# Shaping a minibinder for tRNA pseudouridine synthase A

How does a small protein hold on to a surface that mixes oily side chains, charges of both signs and exposed backbone? Covering nonpolar groups is usually favorable, but each polar group taken out of water needs a new partner. That is the problem at this site on tRNA pseudouridine synthase A from Verrucomicrobiae, an enzyme that converts uridine to pseudouridine in tRNA.

The target sequence is: MIKLKWVIAYHGAAYQGWQAQKTGRGVQSVLEEVLQRFCPLASRLCGSSRTDTGVHAMGMVAHVELPKSQVGMRPEKLRLAMNAHLPSDIRVVRITRVPKQFHARYHATAKQYRYRIWNHPAMNPLLNGLAWHVPVPLNRTDMKQASGHFVGTHDFRSVASNRNYAYETTVRTLFRCSVTHRASDMEITLEGDGFLYKMCRGIVGTLVAVGKGKWKPDQIPDMLQAKNRCQSGMNAPACGLTLQRVMYGGSSAKKILSE

The starting 78-residue minibinder is: MPDRPLTPRQREFLERFRRRARDFLRTRQALREGRIDDDDADDGGDADVSDDIVDFFEALLDAPSDQAALAILRRFYR

The predicted pose of the binder on its target:
Amino acid sequence: MIKLKWVIAYHGAAYQGWQAQKTGRGVQSVLEEVLQRFCPLASRLCGSSRTDTGVHAMGMVAHVELPKSQVGMRPEKLRLAMNAHLPSDIRVVRITRVPKQFHARYHATAKQYRYRIWNHPAMNPLLNGLAWHVPVPLNRTDMKQASGHFVGTHDFRSVASNRNYAYETTVRTLFRCSVTHRASDMEITLEGDGFLYKMCRGIVGTLVAVGKGKWKPDQIPDMLQAKNRCQSGMNAPACGLTLQRVMYGGSSAKKILSE
Amino acid sequence: MPDRPLTPRQREFLERFRRRARDFLRTRQALREGRIDDDDADDGGDADVSDDIVDFFEALLDAPSDQAALAILRRFYR
């Protein structure tokens, strides 16, 4: 068996997430249907994470296993063959051979999401389907201050959605939560070790509520400790969220472990 | 000479993986007991995870010391 690591980009609007439930169409199943034409003995395409319905990706990572007999073409040729048959809103960006022990989900050390907001009374039509239009003024100083309170190790239950978790810790570590802007174009970067269901969208929704003046930035620590709800936790729309990249530590993880 | 203490970065890295291991094993137990299904899990593939991944997370939590746990992580990222 040979293991391949795939980097995948997609516009999420037409899909019910990476992995759809029973009756939906997910990005994973579209990729698998096309892959079956070339490699009928390929395993499932195991993704590094789920993305919700309508969420985009620039760098979803997946792995697949194939019998050596099914490896009839180089990874680059497989990438080109896949892209020739995929809908235009899904692209295989890169395929590389990886060691057999590689796991797209469990070897990940961090994931980065970016959320785009267009903050102007009139929507920018070039951002339709790619940004959340917030037509009212946002207090950027307050949003930047509030975003800093999410950094670190916290119980993020207050900004996550329930999904019959019978599990466990809702403690996660966020390495970065930053608010940047250029004129009306605002971006929130979220980088962490793992994310609860709709956690990114909950954090962004909360930051926008702070920006609207509904909450003070200093209320975020108390909200996180409450563990039971976020009223401004009306989740930000899926269309503004992109899974930017998944990180596997590489030489950085090896350096930490060798220190 | 005694083992070196973990650096702050090593301690943080190890604690993140211990949390991940606890989450994984608790989720896996819930799946096996039928308390949840694949659609309920964070990653809908957990039911078919290889024994190597299970063994890694169990070994990490059962490690007798922080240095033993780090050695397990070093092999995982080799």

All structures and outcomes here are computed predictions, and none is confirmed by experiment. Each candidate is made from the template, meaning the best design so far, and is compared with it. Mutations always refer to the binder.

## 1. p.Arg9Val, p.Phe57Tyr and p.Leu70Arg

Are p.Arg9Val, p.Phe57Tyr and p.Leu70Arg together bad news for binding? No, the prediction is neutral, and the starting design stays as the template.

Binder Val9 keeps the packing on target Ile256 but loses the salt bridge to Glu259. Binder Tyr57 rests on target Tyr106, as phenylalanine does. Binder Arg70 still touches target Leu257, adds hydrogen bonds to the backbone of Leu257 and Ser258, and reaches Glu259. Other hydrogen bonds to this end of the target disappear, so gains and losses may cancel.

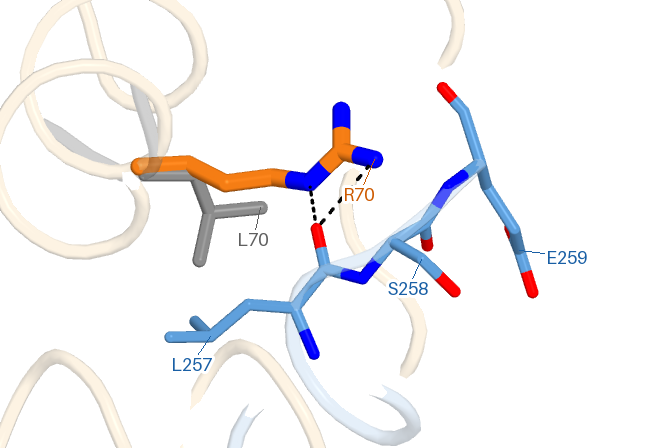
The p.Leu70Arg mutation beside target Leu257, Ser258 and Glu259, with the old side chain gray, the new one orange and target residues blue. These views use one predicted model apiece and draw its polar contacts as dashes; the text follows the consensus of the predictions, so the two can differ.

## 2. p.Arg74Lys

Could you say whether p.Arg74Lys is likely to hurt the interaction? No harm is predicted, nor any gain, and the template stands.

In the binder's third helix, Arg74 donates a hydrogen bond to the backbone of target Leu257. Lysine keeps the positive charge and simply leans on that leucine, which suggests the bond contributes little.

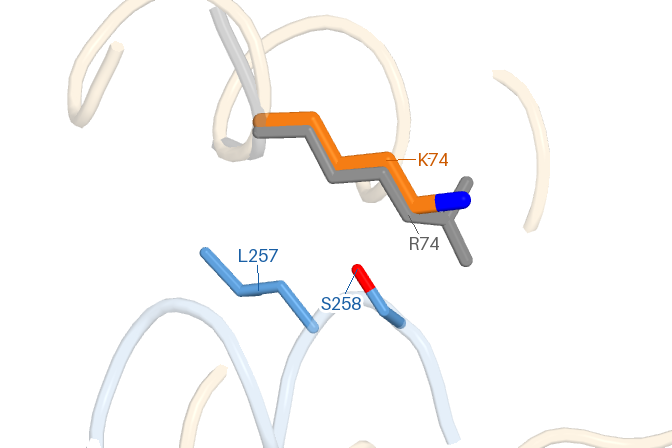
The p.Arg74Lys mutation beside target Leu257 and Ser258.

## 3. p.Tyr77Phe

True or false: would p.Tyr77Phe favor binding relative to the template? True, predicted binding improves, and this candidate becomes the template.

Removing the hydroxyl from this third-helix residue costs a hydrogen bond to the backbone of target His107, while the ring stays against His107, Thr109 and Leu257. A plain ring may suit this spot because it has no hydroxyl to strip of water. New contacts elsewhere could also help, including hydrogen bonds from binder Arg4 and Arg20 to the target backbone at Glu259 and Asp193, respectively.

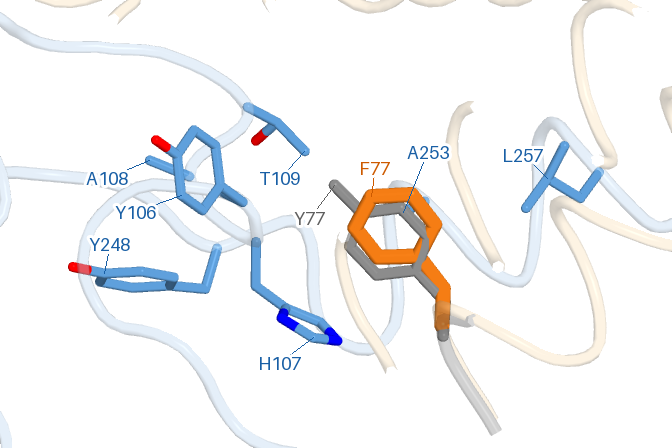
The p.Tyr77Phe mutation among target residues including His107, Thr109 and Leu257.

## 4. p.Asp23Arg

Is binding preserved with p.Asp23Arg? Yes, it is essentially preserved in the prediction, and the template does not change.

Asp23, in the binder's first helix, forms a salt bridge with target Arg172 and hydrogen bonds with Thr169. Arginine only packs against them and brings like charges close together. Tolerance of this reversal suggests that the salt bridge is dispensable.

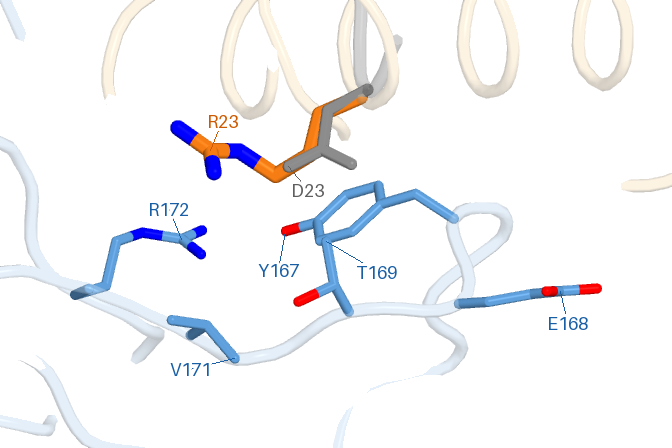
The p.Asp23Arg mutation near target Glu168, Thr169 and Arg172.

## 5. p.Arg26Tyr

Frankly, is p.Arg26Tyr bad news for binding? No, it is good news: predicted binding rises, and the mutation joins the template.

In the binder's first helix, Arg26 rests on target Tyr167. Tyrosine lies along target Ala166, Tyr167 and Glu168 and hydrogen bonds to the backbone of Tyr165. A flat ring with a polar tip plausibly fits this stretch better than a flexible chain. Binder Arg22 also gains a salt bridge with target Glu168.

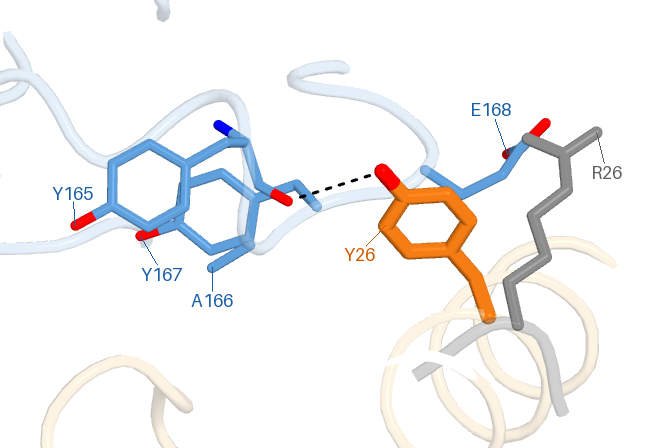
The p.Arg26Tyr mutation alongside target Tyr165, Ala166, Tyr167 and Glu168.

## 6. p.Leu70Ile

Would you expect p.Leu70Ile to hurt the interaction? It is predicted to stay about the same, so the template keeps its leucine.

Both isomers reach from the binder's third helix to target Leu257, and this nonpolar contact seems indifferent to where the side chain branches.

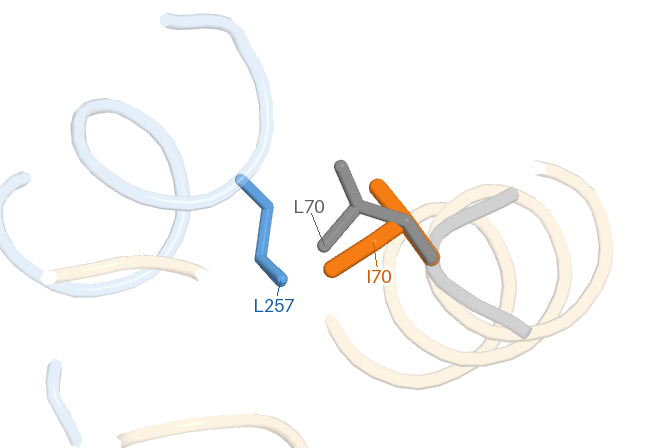
The p.Leu70Ile mutation next to target Leu257.

## 7. p.Arg19Asp, p.Asp42Ile and p.Asp43Glu

True or false: would p.Arg19Asp, p.Asp42Ile and p.Asp43Glu together favor binding? False, they are predicted to disfavor it strongly, and none is kept.

In the binder's first helix, Arg19 lies on target Thr169 and Val171 and pairs with Asp193, whereas aspartate only grazes Thr169. In the binder's long loop, Ile42 touches target Tyr167 without the former hydrogen bond, and binder Glu43 loses a backbone hydrogen bond to target Arg105. This candidate alone cannot show which loss matters most.

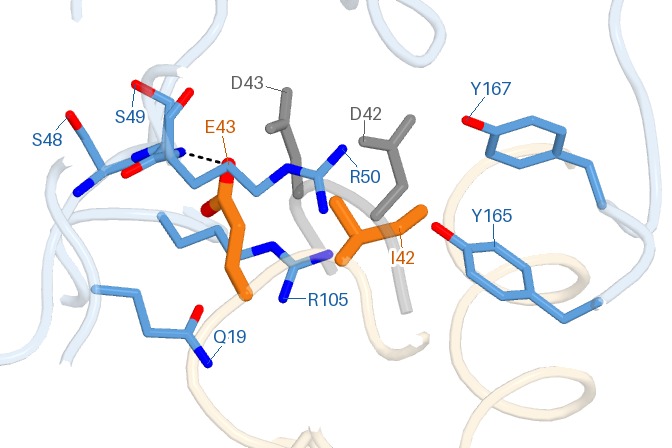
The p.Asp43Glu and p.Asp42Ile mutations near target Arg50, Arg105 and Tyr167, with the old binder laid onto the new pose.

## 8. p.Phe76Val

Does binding survive p.Phe76Val? Yes, modelled binding is essentially intact, and the template stays as it is.

Phe76, in the binder's third helix, contacts target Tyr106 and His107, and its backbone hydrogen bonds to His107. Valine retains only the packing on His107, so a large ring appears unnecessary here.

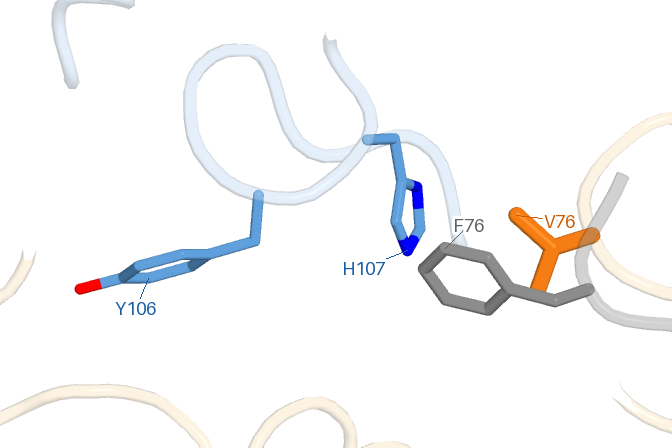
The p.Phe76Val mutation beside target Tyr106 and His107.

## 9. p.Phe76His

Is p.Phe76His bad news for binding? Yes, predicted binding suffers, and the template keeps phenylalanine.

Histidine keeps the contacts with target His107 and adds hydrogen bonds to that residue and to the backbone of Tyr106. It loses the packing on Tyr106, but so does valine, at no evident cost. Polarity is the likelier cause, since the new bonds may not repay the cost of taking histidine out of water.

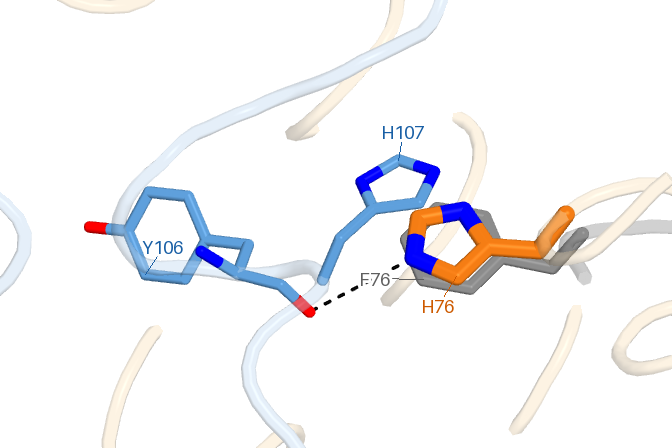
The p.Phe76His mutation beside target Tyr106 and His107.

## 10. p.Asp42Tyr

Could you tell whether p.Asp42Tyr is likely to hurt the interaction? The computed interaction stays about the same, and the mutation is not carried forward.

Binder Asp42 touches and hydrogen bonds to target Tyr167, while tyrosine settles against target Arg50, Leu196 and Tyr197. Neighboring backbone hydrogen bonds shift too, so the binder's loop seems able to trade one set of contacts for another.

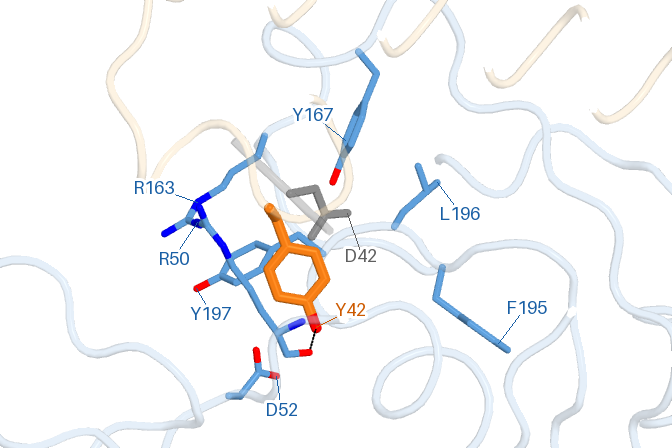
The p.Asp42Tyr mutation among target residues including Arg50, Tyr167, Leu196 and Tyr197.

## 11. p.Arg19Asp

True or false: would p.Arg19Asp alone favor binding? False, predicted binding falls sharply, and the template keeps arginine.

Aspartate still touches target Thr169 but loses Val171 and the salt bridge to Asp193. Binder Arg22 also loses its salt bridge to target Glu168. A short, negative side chain probably fits poorly in this acidic neighborhood. This mutation is enough to cause a loss like that of candidate 7, though that does not prove its companions there harmless.

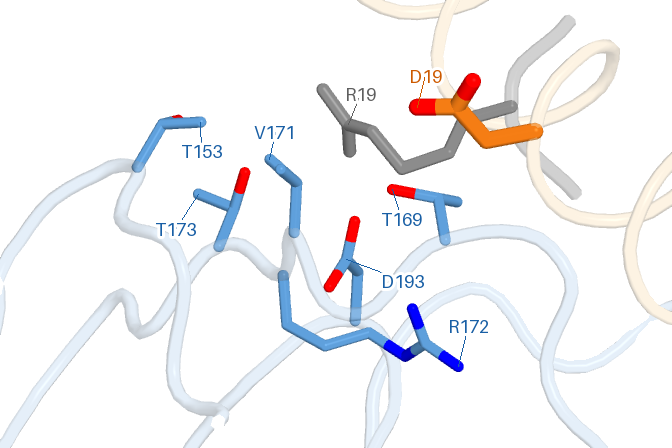
The p.Arg19Asp mutation near target Thr169, Val171, Thr173 and Asp193.

## 12. p.Asp43Asn, p.Phe57Leu and p.Phe77Val

Is binding preserved with p.Asp43Asn, p.Phe57Leu and p.Phe77Val? No, it is predicted to be greatly reduced, and the template stands.

In the template, the backbone of binder Asp43 bonds to target Arg105, binder Phe57 meets target Tyr106, and binder Phe77 meets target His107, Thr109 and Leu257. The candidate cannot be placed reliably on the target, so its contacts offer no explanation. Shrinking both rings may weaken the packing, but no single mutation can be blamed.

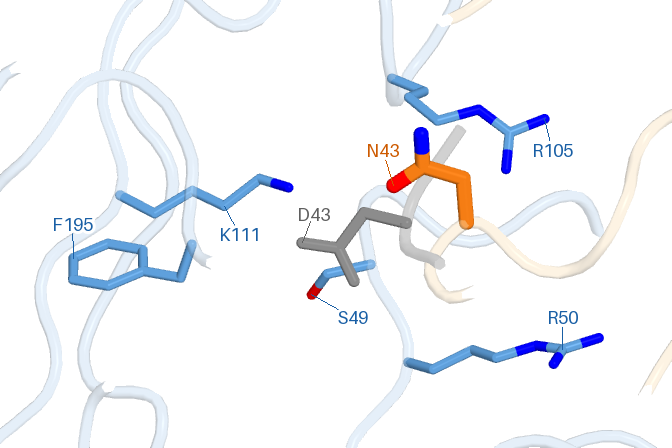
The p.Asp43Asn mutation with target residues including Arg50, Arg105 and Lys111.

## 13. p.Thr7Tyr, p.Gly45Gln and p.Phe57Lys

Do p.Thr7Tyr, p.Gly45Gln and p.Phe57Lys spell bad news for binding? Yes, modelled binding suffers, and all three are dropped.

Binder Tyr7 replaces a hydrogen bond to target Glu259 with packing. Binder Gln45 brushes target Arg105 and Tyr106, where glycine has no steady contact. Binder Lys57 gives up most of the contact with target Tyr106, and binder Arg20 loses its bond to that tyrosine's backbone. Poorer cover of Tyr106 is a plausible cause, although the mutations are not separated.

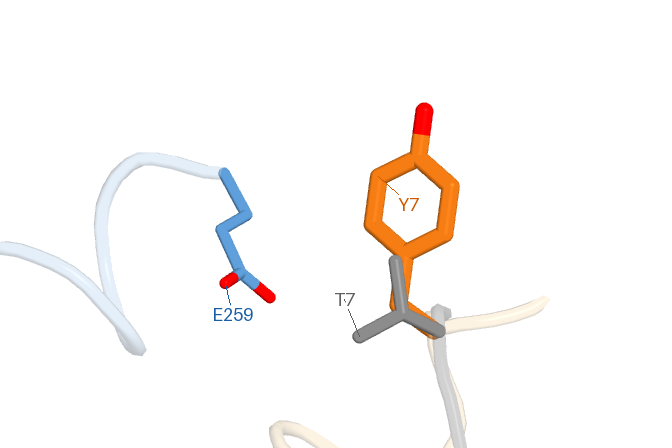
The p.Thr7Tyr mutation next to target Glu259.

## 14. p.Gln10Phe

Would you say p.Gln10Phe is likely to hurt the interaction? Yes, it is predicted to hurt it badly, so the template keeps glutamine.

From the binder's first helix, Gln10 hydrogen bonds to the backbone of target Ile256 and Leu257. Phenylalanine touches Ile256 and Glu259 but cannot make those bonds. Binder Leu70 and Leu73 also lose target Leu257, and binder Thr7 loses its bond to target Glu259. The amide may therefore hold the end of the target's last helix in place for other contacts.

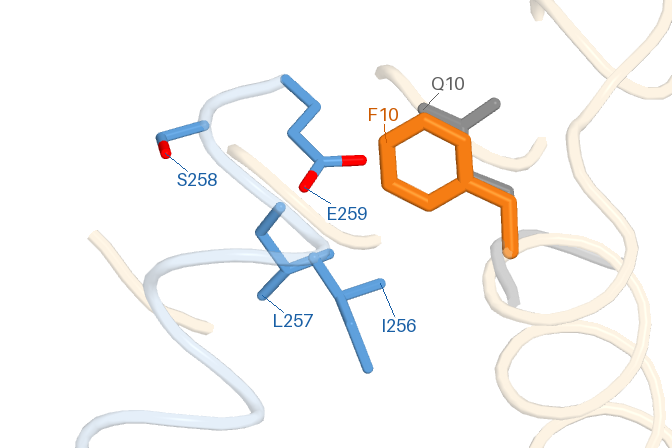
The p.Gln10Phe mutation beside target Ile256, Leu257, Ser258 and Glu259.

## 15. p.Met1Pro, p.Ser50Pro and p.Asp55Ala

True or false: would p.Met1Pro, p.Ser50Pro and p.Asp55Ala together favor binding? True, computed binding improves, and all three enter the template.

None of the old residues contacts the target steadily. Of the new ones only binder Pro50 does, resting on target His103. Proline may also stiffen its loop, and Ala55 may stabilize the binder's second helix, but the credit belongs to the group.

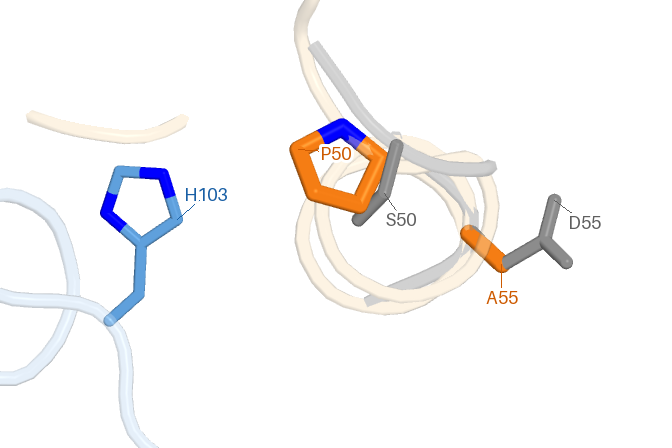
The p.Ser50Pro and p.Asp55Ala mutations with target His103.

## 16. p.Asp23Phe

Is binding preserved with p.Asp23Phe? Yes, it is predicted to be essentially preserved, and the template is unchanged.

Binder Asp23 bonds to the backbone of target Glu168 and pairs with Arg172, whereas phenylalanine lies on Thr169. Once more, the acid appears optional. Binder Arg19 also loses its salt bridge to target Asp193, which suggests that the damage from p.Arg19Asp involves more than that bridge.

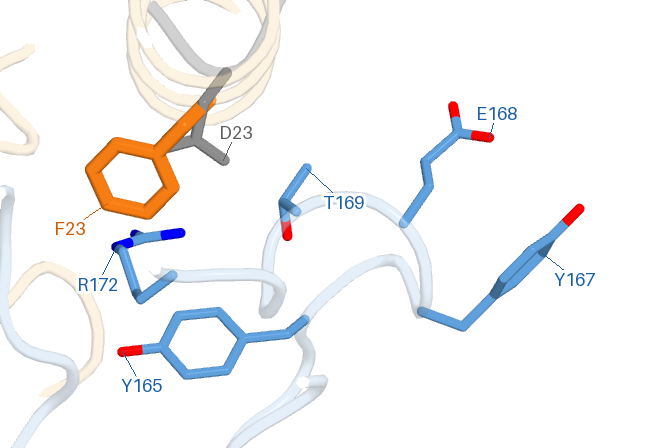
The p.Asp23Phe mutation near target Glu168, Thr169 and Arg172.

## 17. p.Arg20Lys

Frankly, is p.Arg20Lys bad news for binding? No, the prediction is neutral, and the template keeps arginine.

Arg20, in the binder's first helix, bonds to the target backbone at Tyr106 and Ala108. Lysine bonds to the backbone of target Asp193 instead, apparently an even exchange.

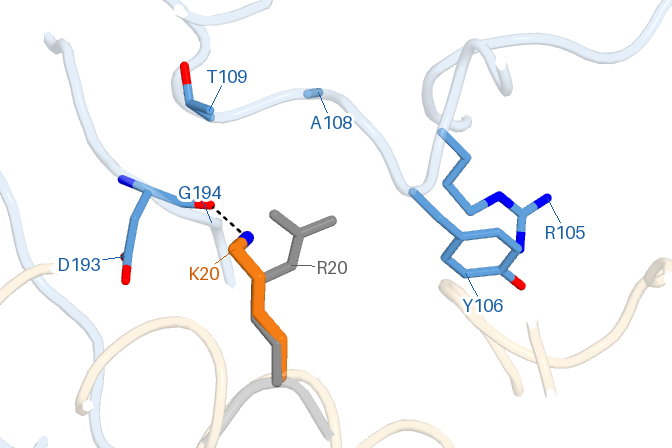
The p.Arg20Lys mutation near target Tyr106, Ala108 and Asp193.

## What this target asks of a binder

Candidate 15 is the best overall, carrying p.Met1Pro, p.Arg26Tyr, p.Ser50Pro, p.Asp55Ala and p.Tyr77Phe. Its predicted binding is far better than the starting design's, and its interface is modelled with confidence.

Its sequence is: PPDRPLTPRQREFLERFRRRARDFLYTRQALREGRIDDDDADDGGDADVPDDIVAFFEALLDAPSDQAALAILRRFFR

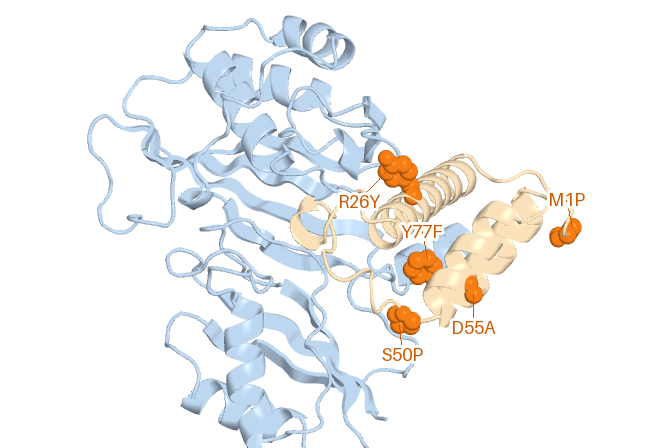
The whole final complex, with the target pale blue, the binder pale orange and the side chains that differ from the start as orange spheres.

On the binder's first helix, the predictions favor an amide at position 10 to bond with the backbone of target Ile256 and Leu257, a long positive side chain at 19 near target Val171 and Asp193, and a tyrosine at 26 along target Tyr165 to Glu168. On the third helix, they favor phenylalanine at 77 against target His107, Thr109 and Leu257, and a nonpolar residue at 76. Binder Phe57 on target Tyr106 and binder Pro50 on target His103 also look useful, though only grouped mutations support them.

Binder positions 20, 23, 42, 70 and 74 tolerate the single replacements tried, even when a hydrogen bond or salt bridge disappears. The predictions argue against an acid at 19, phenylalanine at 10 and histidine at 76, and, less certainly, against a charge at 57 or shrinking the rings at 57 and 77 together.